Engineer: The target is a glutathione transferase from Asteraceae: MPNDAYEKAQARFWVKFIAEKCHRAIFKVISSHGEEQAVAEAHEQLQFLENELNVRGNKFFGGDNIGLVDICAGYTVFWAGAAEEAIGTEVVVTKDKFPKIREWCDNCINCQVVKDGLPPRESLVAYYKGWFGKP

The starting binder is a nanobody, numbered sequentially along its chain: QVQLVESGGGLVQAGDSLRLSCAASGRIDSDLYLGWFRQAPGKERERVASIVWSGPNTDYADSVKGRFTISRDNAKRTLYLQMNTLKPEDTAVYYCAAFLWYDGSYWGQGTQVTVSS

Structure prediction before any mutation:
């Protein structure tokens, strides 16, 4: 089996895992205003991603060059940080908890292809505050 | 790709009750977050009430707590807002809205509620 086929399958798996497990769990933290069990679930799912990034040891998910996983999910910390600010919690994307995820996301959002898809942070905070902030 | 259509608005007197309905179609999944928003003339749109499609969690603006109830019927794909003890300050266009964390926001066209004194 060619390495390209294996790596493409891995990329599709991790895009799906990050969306369906990590981002979904983070959304449940946001929509519950930091409920303890939701935070624990989000930390558990993020730990799988943290471990995988540690094992790979690359600047980007698949190597030295930006790829599918980076484009689809490299905004995770930017998004989660804005949403947490909007609801007044800082329990998921703390500086000490997931250093590899944070480093990886920093690398990704400094790439133009990812940066071009990001709204202004303040606008994103206001958007999530409208939906999930205390009225 | 969620479509929302409100109904049930109208002119009522203070103290009356009114029930708004919102028919949802398109992609509906367990993570759908739903809400009623309102916008009075000259004011910003504000969230009135919200509910998760697949769970019991609800939230209400302080101004409507105890008077308004949000609910849903998943089989009918319909969101409701029961508005009791209506006041003139409840006069607004009411919008049904949906949020999917992976897709963004969807809005209905709005329905007018007018409460006369």

How does it sit?

Analyst: Every structure and outcome here is a computed prediction, with no measurement behind it. The binder meets helical stretches of the target around R24 and W131. In CDR3, F99 lies against target F27, Y127, Y128, W131 and F132, W101 rests on A19, H23, R24 and F27, and S105 hydrogen-bonds to Y127 and W131. In CDR1, D31 forms a salt bridge with target R24, while Y33 covers W131 and F132. Binder F37 and A97 also touch W131, and framework R47 hydrogen-bonds to the nearby target backbone.

Engineer: What does W101→F/G104→Y do?

Analyst: It ranks lower. The smaller ring at 101 keeps target H23 and F27 and reaches W79, but gives up A19 and R24. Y104 adds a backbone hydrogen bond to target Y127. Neither mutation can be blamed alone.

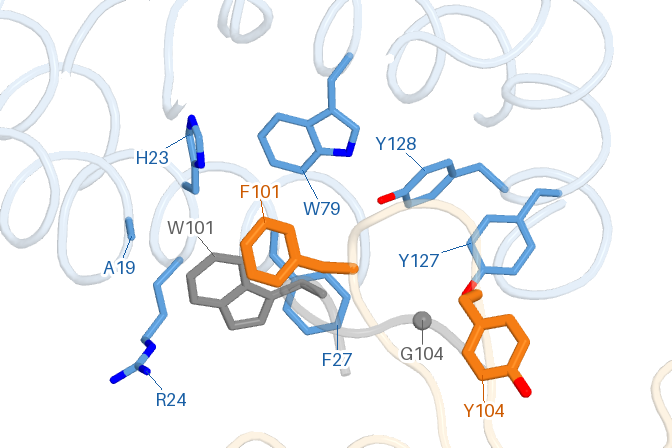
W101→F/G104→Y near target H23, F27 and Y127, with old side chains gray, new ones orange and target residues blue. Here and below, any dashes link polar atoms that lie close in one sampled model; the description keeps to bonds found in a majority of the models.

Engineer: And L34→M/W101→F?

Analyst: This candidate ranks far lower, with no reliable placement on the target. Binder L34 only grazed target W131, whereas W101 made broad contact. Both pairs remove that tryptophan, which suggests it matters without isolating its effect.

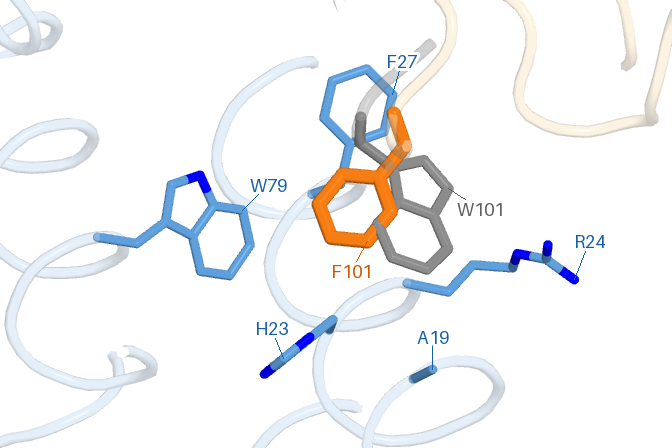
W101→F beside target A19, H23, R24, F27 and W79.

Engineer: What about Y33→V/N57→K?

Analyst: That ranks higher and becomes the template, the design that further mutations build on. V33 keeps target W131 and F132 and adds F27, so a small hydrophobic side chain may fit better among those rings. K57 in CDR2 just brushes target S31 and S32, and binder S30 gains a hydrogen bond to R24. The credit goes to the pair.

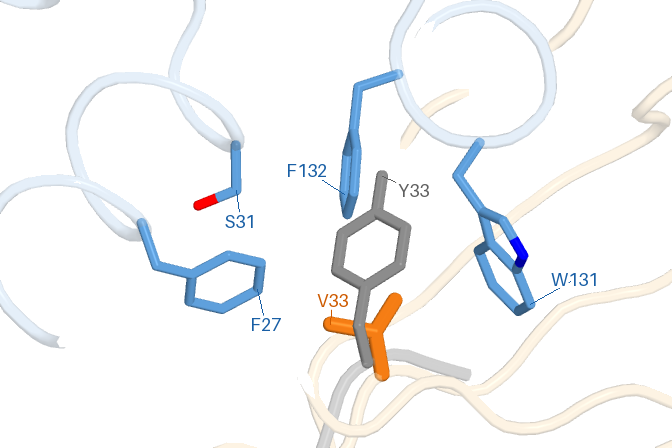
Y33→V among target F27, S31, W131 and F132.

Engineer: How does D103→S fare in CDR3?

Analyst: It ranks lower. D103 had no lasting contact, and serine only skims target Y127. Neighboring loop residues gain hydrogen bonds, but binder S105 loses its backbone bond to Y127 and S30 its bond to R24. The aspartate may help shape the loop.

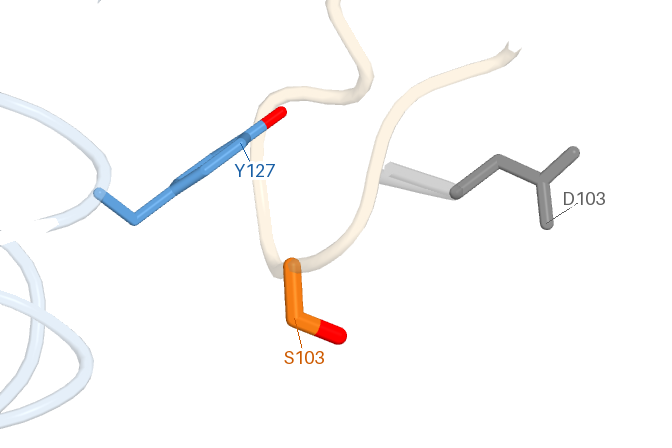
D103→S near target Y127, with the old binder laid onto the new pose.

Engineer: And F99→R?

Analyst: The candidate ranks below the template. Arginine hydrogen-bonds to target Y127 and Y128 but loses F132, while binder W101 loses H23. A charge is probably a poor match for this aromatic patch.

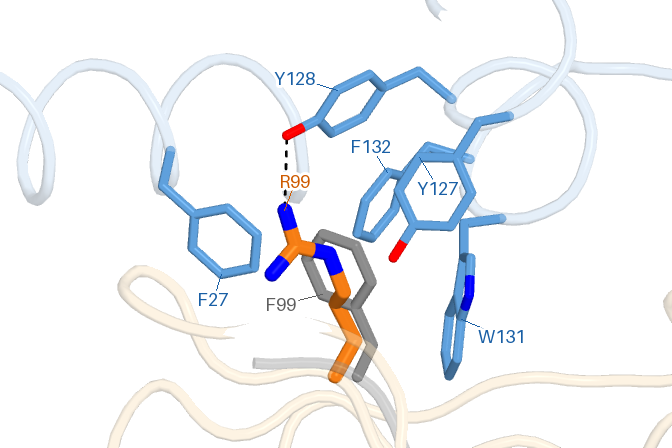
F99→R among target F27, Y127, Y128, W131 and F132.

Engineer: What happens with D31→Y?

Analyst: It ranks far lower. The salt bridge to target R24 disappears, tyrosine finds no stable partner, and binder S30 also lets go of R24. That arginine appears to need an opposite charge here.

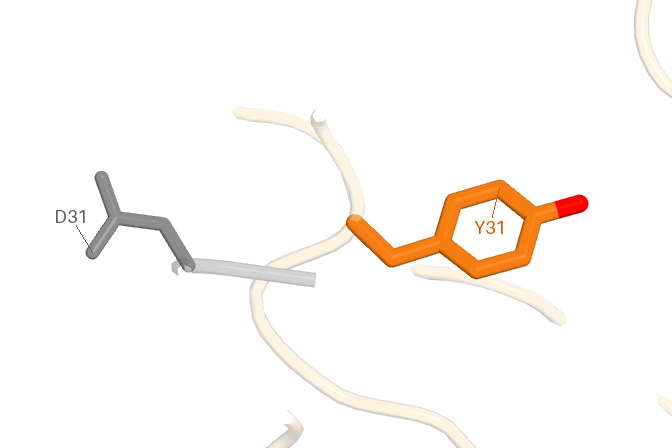
A close-up of D31→Y, with the old binder laid onto the new pose.

Engineer: What about F99→I?

Analyst: This one ranks higher and is carried forward. Isoleucine gives up target Y128 but keeps F27, Y127, W131 and F132. Binder D29 gains a salt bridge to R24, D31 leans against K28, and W101 hydrogen-bonds to the backbone of A19. A smaller hydrophobe may let the surrounding loops settle better.

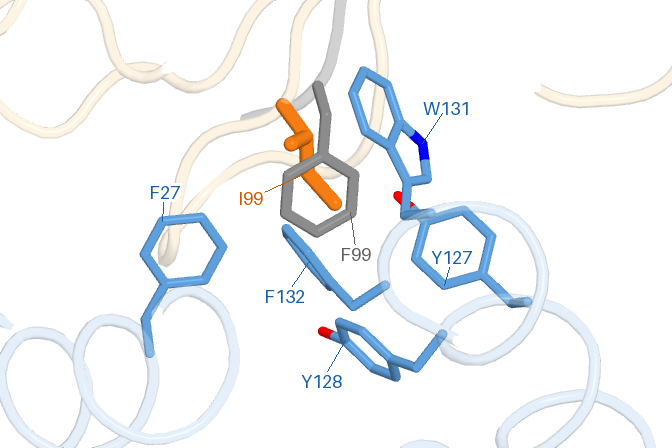
F99→I among target F27, Y127, Y128, W131 and F132.

Engineer: On that template, what does D31→S do?

Analyst: It ranks far lower, and no dependable pose emerges. Serine cannot reproduce the salt bridge to target R24, and binder D29 apparently cannot compensate. Since small and large neutral replacements both rank far lower, the missing charge is the likely cause.

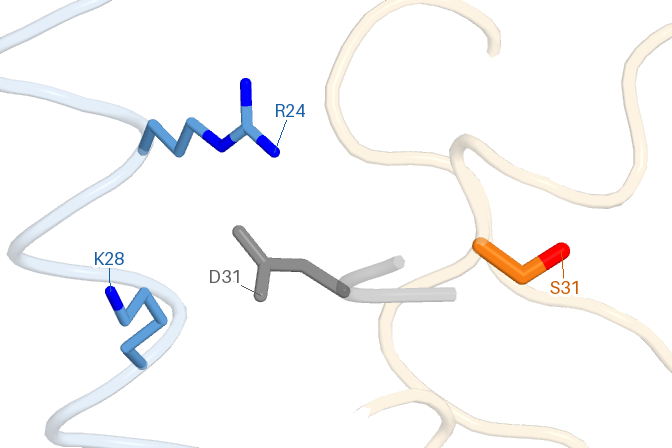
D31→S near target R24 and K28, with the variant laid onto the earlier design's pose.

Engineer: And S105→I?

Analyst: The ranking drops sharply, and the binder's placement becomes uncertain. Serine hydrogen-bonded to target Y127 and W131. Isoleucine has no hydroxyl and is bulkier, so lost bonds, crowding or both could be responsible.

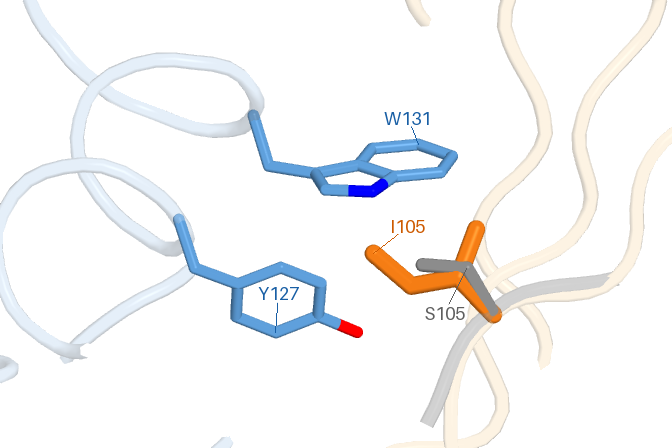
S105→I near target Y127 and W131, with the variant laid onto the earlier design's pose.

Engineer: How does I99→N compare?

Analyst: It ranks lower. Asparagine still touches target F27, W131 and F132, but trades nonpolar contact with Y127 for a hydrogen bond, and binder W101 loses its bond to A19. A polar amide probably suits these rings less well.

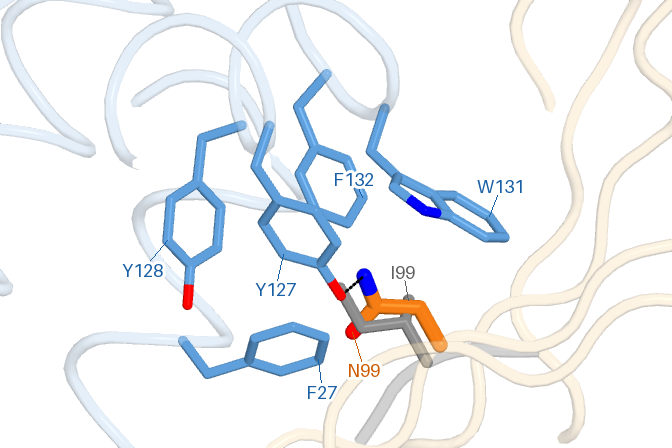
I99→N among target F27, Y127, Y128, W131 and F132.

Engineer: And I99→M?

Analyst: Methionine ranks lower too. It keeps isoleucine's partners and regains target Y128, but the bonds from binder D29 to R24 and W101 to A19 are lost. Hydrophobicity alone seems insufficient, and isoleucine's compact, branched shape may be what counts.

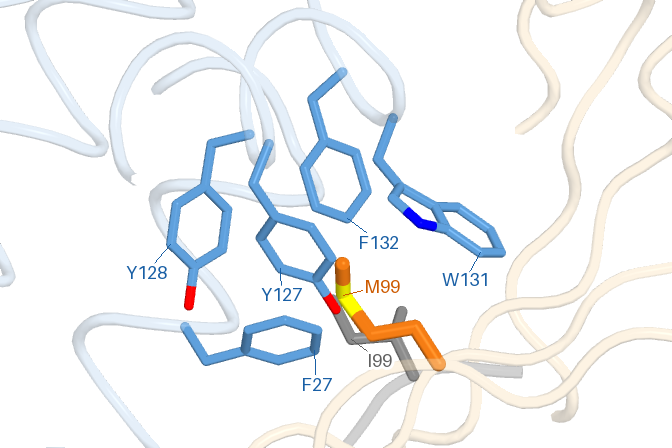
I99→M among target F27, Y127, Y128, W131 and F132.

Engineer: What does G104→P do?

Analyst: It ranks higher, giving a new template. Like glycine, proline only grazes target Y127, but neighboring binder S105 now nestles against W131. Proline restricts the backbone and may hold CDR3 in a favorable shape.

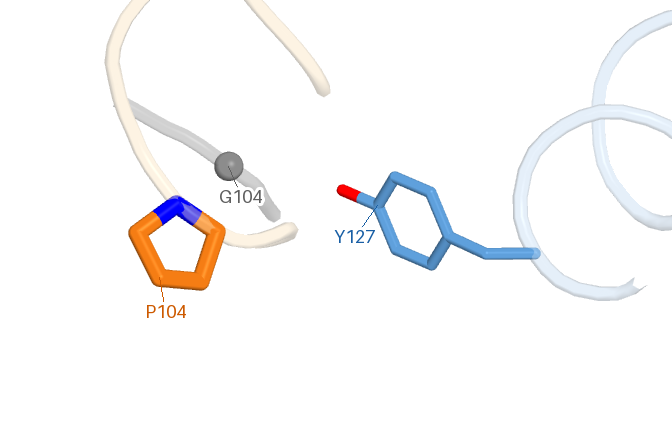
G104→P beside target Y127.

Engineer: What about L100→D?

Analyst: The ranking is about level, so the template stays. Either side chain makes only glancing contact with target F27, which may explain the tolerance. Binder S30 gains a hydrogen bond to R24 and I99 reaches Y128, to no clear benefit.

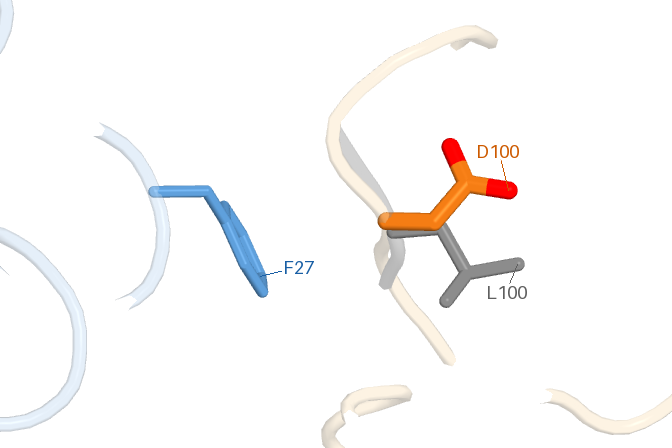
L100→D beside target F27.

Engineer: How does D103→S fare with P104 next to it?

Analyst: Here it ranks far lower. Where aspartate brushed target Y127, serine makes a backbone hydrogen bond. However, binder W101 shifts toward I26, W79 and A80 and loses its bond to A19, while I99 loses F27 and D31 loses K28. Again, D103 seems to support the loop's arrangement.

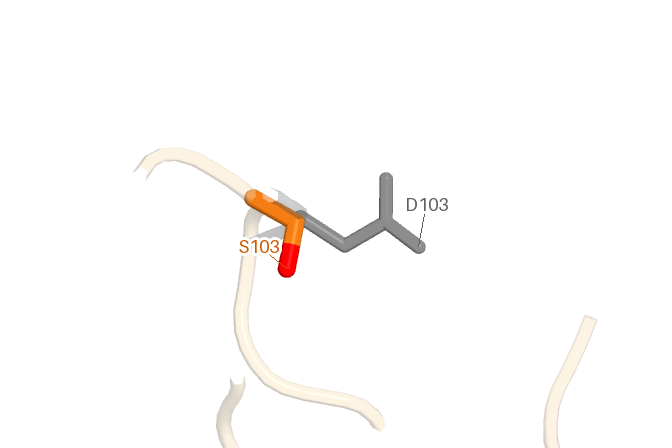
A close-up of D103→S in the proline-containing template.

Engineer: And V52→L in CDR2?

Analyst: It ranks much the same and is not kept. Neither residue holds a contact with the target, so the extra carbon probably has little to act on.

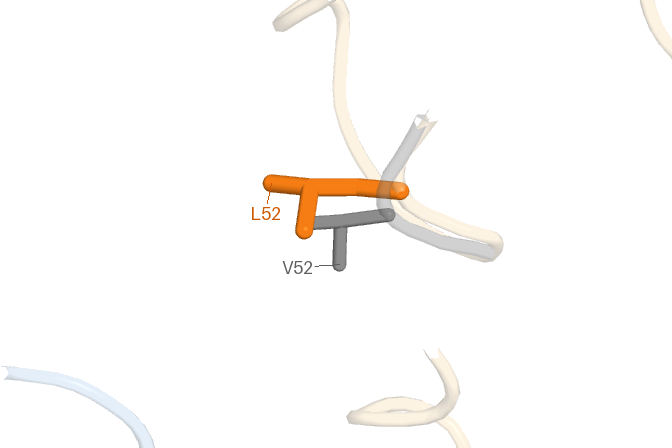
A close-up of V52→L.

Engineer: What does V33→Y do?

Analyst: Restoring tyrosine ranks lower. It keeps target W131 and F132 but swaps F27 for S31, and a new salt bridge from binder D31 to K28 does not make up the difference. This supports valine in its own right, while the contribution of K57 remains unknown.

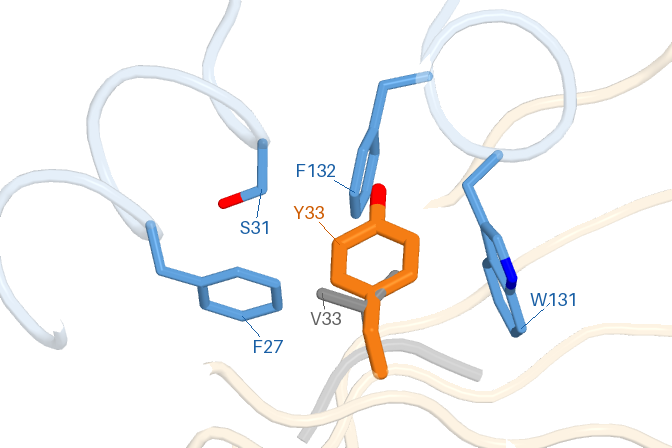
V33→Y among target F27, S31, W131 and F132.

Engineer: Which design comes out best?

Analyst: The one carrying Y33→V/N57→K/F99→I/G104→P, which ranks far higher than the start and has a confidently predicted interface: QVQLVESGGGLVQAGDSLRLSCAASGRIDSDLVLGWFRQAPGKERERVASIVWSGPKTDYADSVKGRFTISRDNAKRTLYLQMNTLKPEDTAVYYCAAILWYDPSYWGQGTQVTVSS

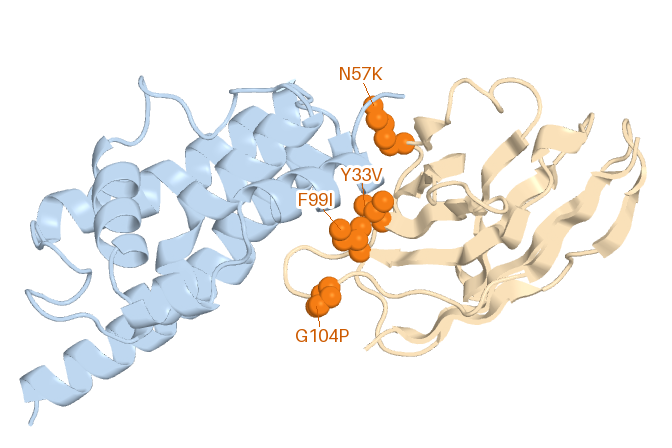
The final complex, with the target pale blue, the binder pale orange and side chains that differ from the start as orange spheres.

Engineer: So what does this target want from a binder?

Analyst: The predictions favor compact, branched hydrophobes, V33 and I99, against target F27, W131 and F132. They favor negative charge facing target R24, especially binder D31, with D29 alongside. Small, polar S105 supplies hydrogen bonds to target Y127 and W131, and D103 and P104 appear to shape its loop. W101 spans the target helix from A19 to F27 and looks worth keeping, though it is only changed in pairs. Binder F37, R47 and A97 also surround W131, but their importance is untested.

Positions 52 and 100 tolerate the replacements tried. The predictions argue against neutral residues at 31, tyrosine at 33, polar, charged or larger side chains at 99, serine at 103 and a bulky hydrophobe at 105. An added contact is no guarantee of a higher rank, particularly when it displaces existing ones.